Interviewer: The target is a TNase-like domain-containing protein from unclassified Candidatus Gastranaerophilales: MKTKLLLCFFSLLFISQYAFCTPLLPVDFEYVVDGDTIQVNSNKSSYRVRLYGIDCFEAKQNNRSAKQAKYFNITEDQVVCKGIKAREILKDKIGQQQKLFLKVYSVDHYGRMIAEPYITDFLFFKTNLSKYMNKSGLCSTYVWKGMKTKN

The starting binder is a nanobody, numbered sequentially along its chain: EVQLQASGGGFVQPGGSLRLSCAASGYTYSRYRIGWFRQAPGKEREFVSAIIGRQLPTTYYADSVKGRFTISRDNSKNTVYLQMNSLRAEDTATYYCAPLNPYYTSVSSYPYDYWGQGTQVTVSS

Computed backbone of the complex, before any changes:
């Protein structure tokens, strides 16, 4: 029958008014990998989540940390120190919370979810972790010019 | 268990200022998630201000105090401050500092014994 078409049409009519609650995906937090990457569990499967919209200093010496060092005119040791600090800031913000809520944008070719994770700070107040990490000064909202993207 | 000690209350004229202190001791996690609340006689306890996070703190203010009150933390003293400026009669209340719990969705859902002793602020001409 045409029930699915009616639901789609009805949903489109309400988008302009009630829109827009993009459903957030509830997940169980596992651990922080680095300042822009976390591990979560959903339906008994573990997933890597790349924080949408930011790119943080590397927490390890690798090709990207060397490129970041050159781009920012600092030492590679300073890059890694900043990357470790970014990881610790994200760990501190999440704290002991077990639940996160993801606004998922896509899944990359390695199977990582590209998402903005949200946590509850207290009462009704929530934080978008991508925007939070951007405020640290240790992450950028742009892919840094002349550097390869992370694999 | 976090042990919190609120102090710094007093009597002040309208337009005056006070600084409240909340000294914390105990476990590291809870002392970086501190909020100020207040209760006037005959009213419900309400949220005033909060500071969350050690290295990159996030601050919150109730609309009624925004622009007049400033929350801050001195990590070397493990103390959270509430600087209250431009005080008004409606700011008269007992002020409490308390750890923040992400699982309670309203002030009234906090257990009665969650609150320690407060510090009285009286704004009167």
């Amino acid at each position: 029958m045409k029930t699915k078409l009616l639901l789609c049409f009805f949903s489109l009519l309400f988008i302009s008014q009630y829109a827009f609650c993009t459903p957030l995906l509830p997940v169980d937090f596992e651990y922080v990998v680095d300042g822009d990457t976390i591990q979560v569990n959903s339906n008994k499967s573990s997933y890597r989540v790349r924080l949408y919209g930011i790119d943080c200093f590397e927490a390890k010496q690798n090709n990207r940390s060397a490129k970041q060092a050159k781009y920012f005119n600092i030492t590679e040791d300073q890059v890694v120190c900043k990357g470790i600090k970014a990881r610790e800031i994200l760990k501190d913000k999440i704290g002991q919370q077990q639940k996160l809520f993801l606004k998922v944008y896509s899944v990359d070719h390695y199977g990582r979810m590209i998402a903005e994770p949200y946590i509850t700070d207290f009462l009704f107040f929530k934080t978008n972790l991508s925007k939070y990490m951007n405020k640290s000064g240790l992450c950028s909202t742009y892919v840094w010019k002349g550097m390869k993207t992370k694999n | 268990e976090v042990q919190l000690q609120a102090s710094g209350g007093g009597f002040v004229q309208p337009g005056g200022s006070l600084r409240l202190s909340c000294a914390a001791s105990g476990y590291t996690y809870s002392r970086y998630r501190i909020g100020w609340f207040r209760q006037a006689p005959g009213k419900e306890r309400e949220f005033v201000s909060a500071i969350i996070g050690r290295q990159l703190p996030t601050t919150y203010y109730a609309d009624s105090v925004k622009g007049r009150f400033t929350i801050s933390r001195d990590n070397s003293k493990n103390t959270v401050y509430l600087q209250m400026n431009s005080l008004r009669a409606e700011d008269t209340a007992t002020y409490y500092c308390a750890p923040l719990n992400p699982y309670y969705t309203s002030v009234s859902s906090y257990p009665y014994d969650y609150w320690g002793q407060g510090t009285q602020v009286t704004v009167s001409s």

Where do they meet?

Designer: Mainly at the target's helical residues around Ile89, Asp92, Lys93 and Tyr132, and a strand-and-loop stretch carrying Asp121, Phe122, Leu123 and Phe125. All structures and outcomes here are computed, with no experimental support.

Interviewer: How does a mutant with p.Leu56Tyr, p.Leu100Val and p.Tyr103Thr fare?

Designer: Leu56 in CDR2 rests against target Ile89, Tyr132, Lys135 and Ser136. In CDR3, Leu100 meets target Phe122, while Tyr103 is peripheral. The predicted effect is strongly negative. Tyr56 gains a hydrogen bond to target Ser136 but loses the backbone bond to Tyr132, and binder Arg54 loses its bond to target Asp92. The ring may displace CDR2, though no change is isolated.

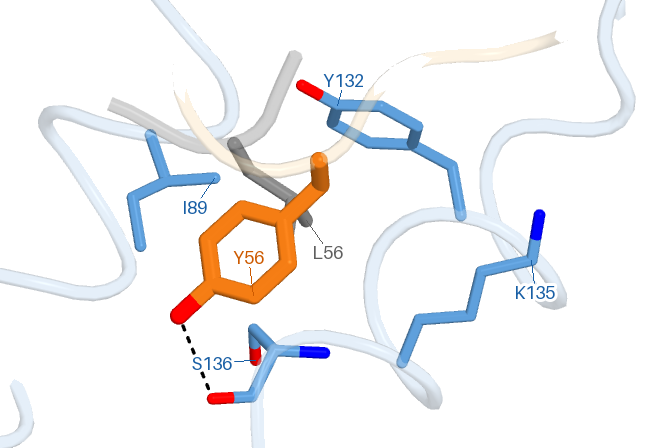
The change p.Leu56Tyr, old side chain gray and new orange, with target Ile89, Tyr132, Lys135 and Ser136 in blue. In every panel, a dashed line is a polar contact in that particular model; the description keeps to bonds found in a majority of the models.

Interviewer: What about p.Ile52Glu, p.Thr58Ile and p.Tyr104Met?

Designer: In CDR2, Ile52 lies against target Asp121 and Phe122, and Thr58 grazes the site. Tyr104 in CDR3 shares a backbone hydrogen bond with target Leu123. This mutant is predicted to weaken binding. Glu52 forms a salt bridge with target Lys93 but sits near Asp121, so repulsion may outweigh the new packing by Ile58 and Met104.

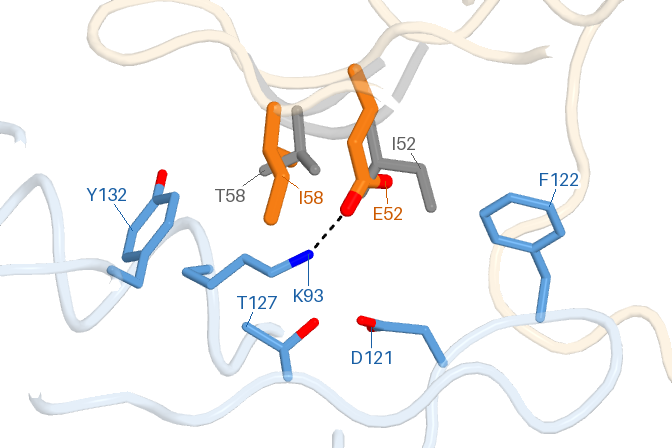
The changes p.Ile52Glu and p.Thr58Ile, with target Lys93, Asp121, Phe122 and Tyr132.

Interviewer: And p.Tyr32Gln with p.Pro102Gly?

Designer: Tyr32 in CDR1 has no stable contact, and Pro102 in CDR3 skims the target around Thr120. The pair is predicted to improve binding, giving the best design so far. Gln32 reaches target Asp92, while binder Arg33 gains a hydrogen bond to the target's Lys93 backbone and contact with Gln97. Removing bulky or rigid residues may let CDR1 settle closer.

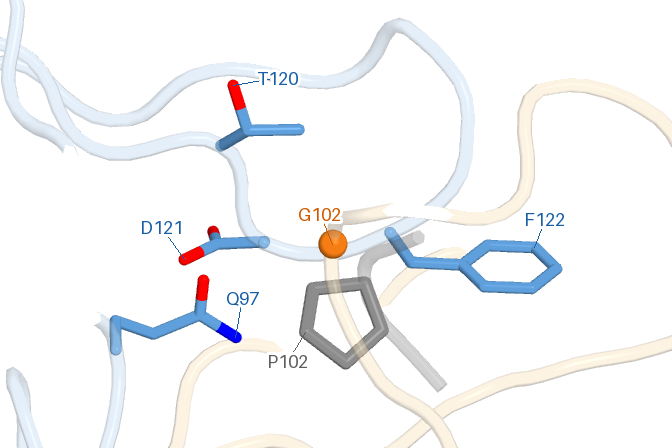
The change p.Pro102Gly, with target Gln97, Thr120, Asp121 and Phe122.

Interviewer: On that background, what do p.Arg31Gly, p.Leu56Val and p.Leu100Met do?

Designer: Arg31 in CDR1 has no regular partner, Leu56 sits on the target's helices, and Leu100 meets its Phe122. The mutant is far less likely to bind, by the model. No reliable arrangement emerges, so it is only a guess that valine is too short.

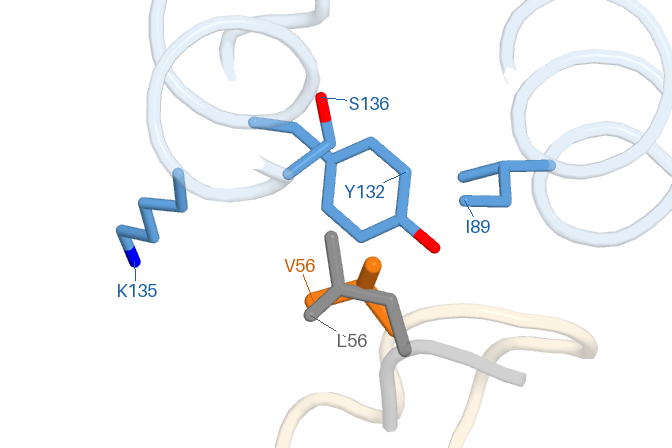
The change p.Leu56Val, overlaid on the earlier pose, with target Ile89 and Tyr132.

Interviewer: And p.Arg31Tyr, p.Leu56Arg and p.Val107Pro?

Designer: These again replace the unengaged Arg31 and well-packed Leu56, plus CDR3's Val107, which brushes target Leu123. They are predicted to impair binding severely. The binder's placement is uncertain, though a charge may suit leucine's largely hydrophobic patch poorly.

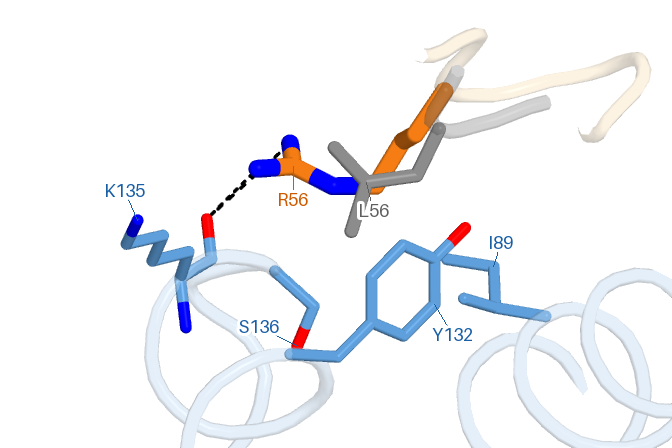
The change p.Leu56Arg, with target Ile89, Tyr132, Lys135 and Ser136.

Interviewer: What does p.Tyr29Phe do?

Designer: Tyr29 in CDR1 makes no lasting target contact. The mutant is inferior by the score. Phenylalanine makes none either, so contacts leave this unexplained.

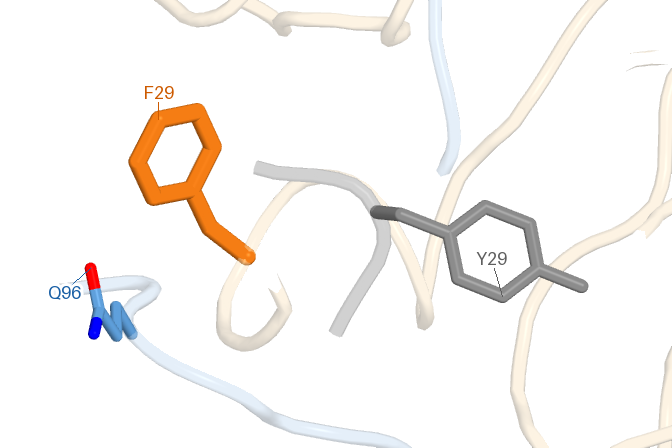
The change p.Tyr29Phe, old binder overlaid on the new pose, with target Gln96.

Interviewer: How about p.Gln55Asp?

Designer: Gln55 in CDR2 touches target Ile89 and has a backbone hydrogen bond to Asp92. The predicted effect is negative. Asp55 trades these for a salt bridge with target Lys85, and binder Arg54 loses its bridge to target Asp92. The new pairing may pull the loop out of place.

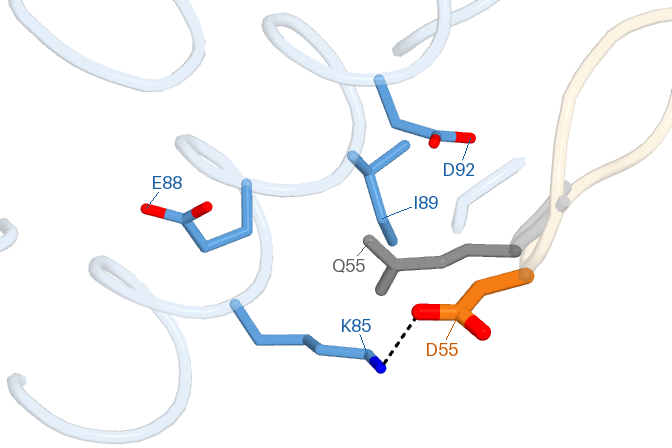
The change p.Gln55Asp, with target Lys85, Glu88, Ile89 and Asp92.

Interviewer: And p.Gly102Thr?

Designer: Gly102 only grazes target Gln97 and Thr120. This change is predicted to strengthen binding and is kept. Threonine rests against target Thr120, probably supplying surface that glycine lacks.

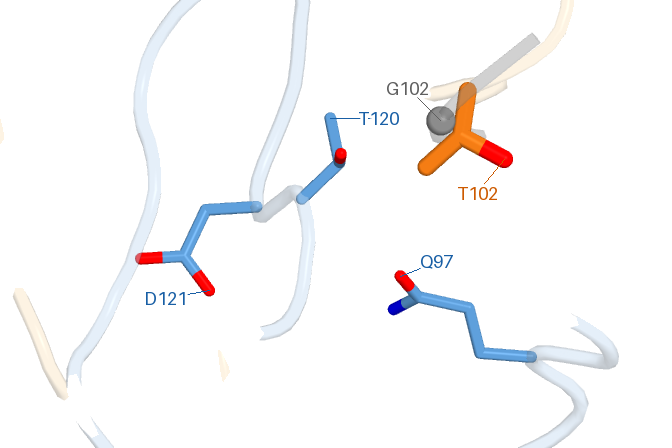
The change p.Gly102Thr, with target Gln97, Thr120 and Asp121.

Interviewer: What happens with p.Arg33Ser?

Designer: Arg33 in CDR1 hydrogen-bonds to the target's Asp121 backbone. By the model, this mutant is much less likely to bind. It has no dependable placement, plausibly because serine cannot reach as far.

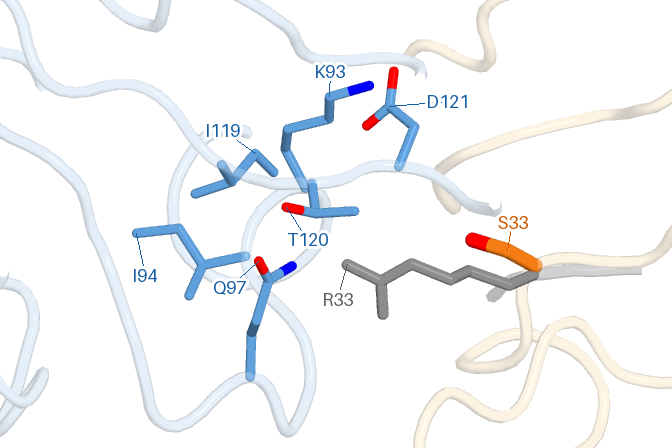
The change p.Arg33Ser, overlaid on the earlier pose, with target Lys93, Ile94 and Asp121.

Interviewer: And with p.Ile52Thr?

Designer: Ile52 now contacts target Lys93, Asp121 and Phe122. The change is predicted to impair binding. Thr52 hydrogen-bonds to target Lys93 but leaves Phe122, and binder Thr58 loses its own bond to that lysine. Packing seems to be sacrificed merely to relocate a hydrogen bond.

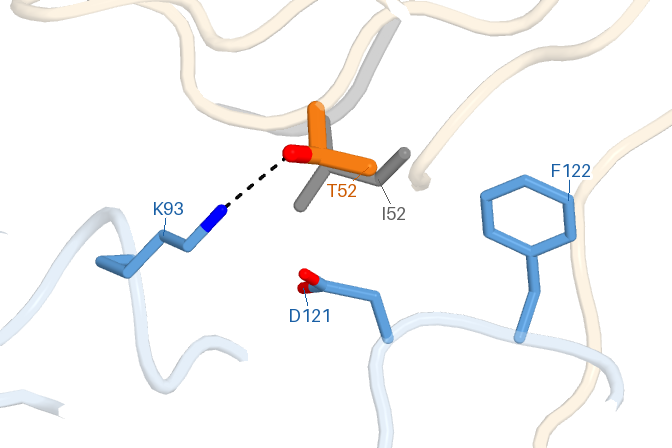
The change p.Ile52Thr, with target Lys93, Asp121 and Phe122.

Interviewer: What of p.Thr58Lys?

Designer: Thr58 supplies that bond to target Lys93. The mutant is inferior by the score. Lys58 instead forms a salt bridge with target Asp121 and a hydrogen bond to Thr127. These apparently fail to compensate, perhaps because the new charge lies near the target's lysine.

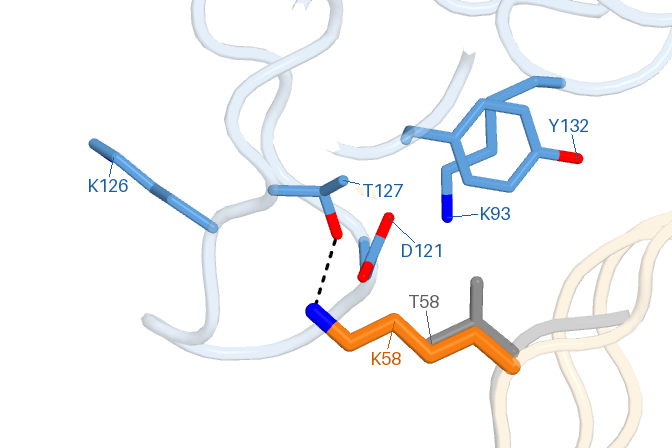
The change p.Thr58Lys, with target Lys93, Asp121 and Thr127.

Interviewer: How do p.Gln55Ile, p.Leu100Gly and p.Thr102Gly do together?

Designer: Gln55 currently lies against target Glu88 and Asp92, Leu100 against target Phe122, and Thr102 against target Thr120. The predicted effect is positive, making this the best design so far. Ile55 keeps glutamine's contacts and adds target Ile89. The binder's framework Phe37 gains target Phe122 and its Phe47 gains target Leu123, although its Tyr60 leaves Phe122. Gly100 may make room for this hydrophobic packing, but the credit cannot be divided.

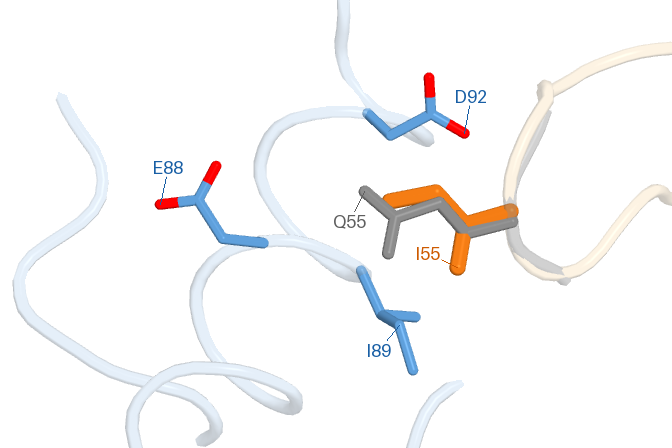
The change p.Gln55Ile, with target Glu88, Ile89 and Asp92.

Interviewer: What about p.Arg33Lys, p.Ile34Met and p.Tyr104Asn?

Designer: Arg33 now bonds to the target backbone at Lys93, Ile94 and Asp121. Binder Ile34 and Tyr104 brush target Phe122 and Leu123, respectively. The combination is predicted to weaken binding greatly. Of those bonds, Lys33 keeps only the one to Asp121, and the other new residues make no stable contact. Lysine's amine probably cannot replace arginine's broad, branched hydrogen-bonding group.

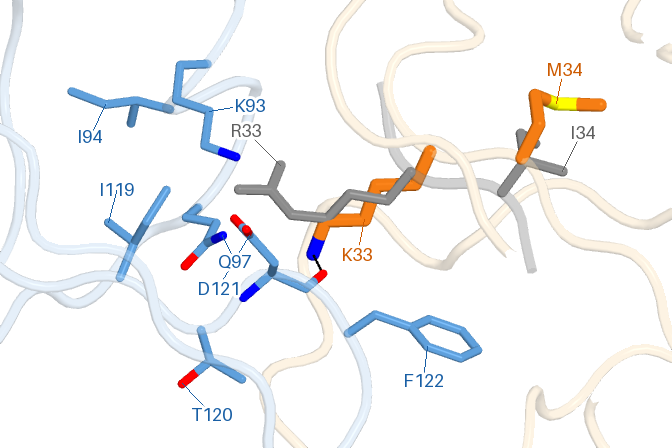
The changes p.Arg33Lys and p.Ile34Met, with target Lys93, Ile94, Asp121 and Phe122.

Interviewer: And p.Arg33Asn with p.Gly100Pro?

Designer: Arg33 holds that same network, while Gly100 lightly touches target Phe122. This mutant is far inferior by the score. Pro100 rests on that phenylalanine, but Asn33 disengages, suggesting again that arginine's reach matters.

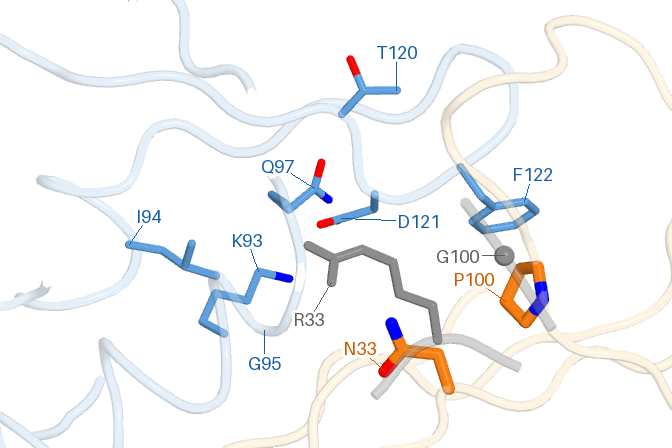
The changes p.Arg33Asn and p.Gly100Pro, with target Lys93, Ile94, Asp121 and Phe122.

Interviewer: What does p.Thr58Arg do?

Designer: Thr58 still bonds to target Lys93. The predicted effect is strongly negative. Arg58 bonds to target Thr127 instead. As with lysine, a long positive side chain seems ill suited here.

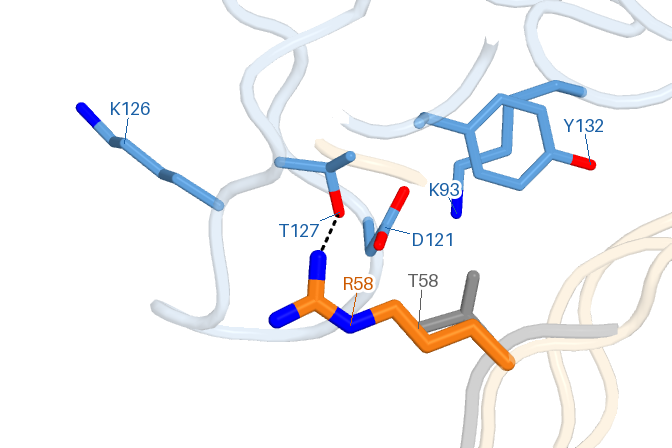
The change p.Thr58Arg, with target Lys93, Asp121 and Thr127.

Interviewer: And p.Gln32Tyr?

Designer: Gln32 now nestles against target Gly95. Restoring tyrosine is predicted to impair binding sharply. Tyr32 finds no lasting contact. Binder Arg33 gains a salt bridge to target Asp121 but loses its bond to Ile94, and binder Ile52 leaves target Lys93. This isolates glutamine's value in this background, where it may help seat the neighbouring arginine.

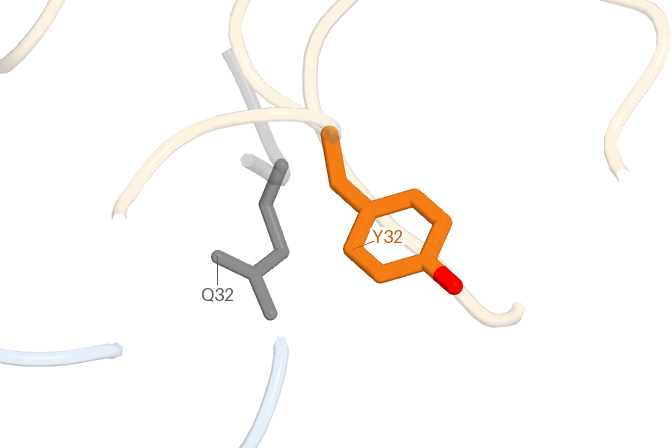
The change p.Gln32Tyr, old binder overlaid on the new pose, with no target residue near enough to draw.

Interviewer: Which design is best overall?

Designer: The one carrying p.Tyr32Gln, p.Gln55Ile, p.Leu100Gly and p.Pro102Gly, which has a confidently predicted interface and is far superior to the start by the score: EVQLQASGGGFVQPGGSLRLSCAASGYTYSRQRIGWFRQAPGKEREFVSAIIGRILPTTYYADSVKGRFTISRDNSKNTVYLQMNSLRAEDTATYYCAPGNGYYTSVSSYPYDYWGQGTQVTVSS

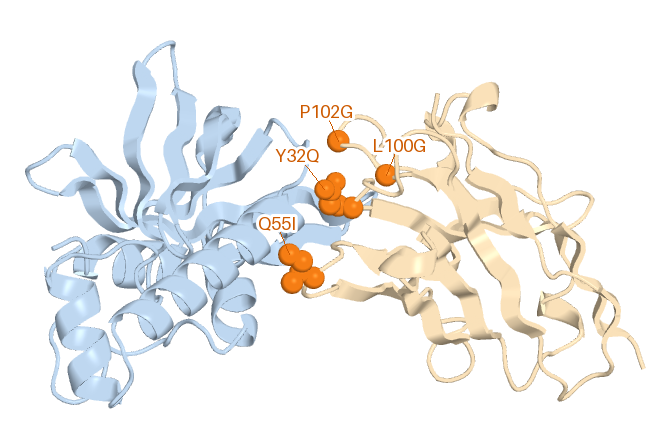
The final complex, target pale blue and binder pale orange, with side chains that differ from the start as orange spheres.

Interviewer: What does this target want from a binder?

Designer: The predictions favor Arg33 reaching the target's backbone, with Gln32 beside it. In CDR2, they favor aliphatic Ile52, Ile55 and Leu56, Arg54 paired with target Asp92, and small, polar Thr58 bonded to target Lys93. The binder's aromatic Phe37, Phe47 and Tyr60 cover the target's stretch from Asp121 to Phe125. Glycines at binder positions 100 and 102 work in combination with Ile55, although threonine is preferred at 102 in an earlier background.

They disfavor replacing Arg33, putting tyrosine at binder position 32, acids at 52 or 55, or long positive side chains at 58. Replacing Leu56 also looks risky, though it never changes alone. Here, a new salt bridge does not appear to repay the loss of existing packing and hydrogen bonds.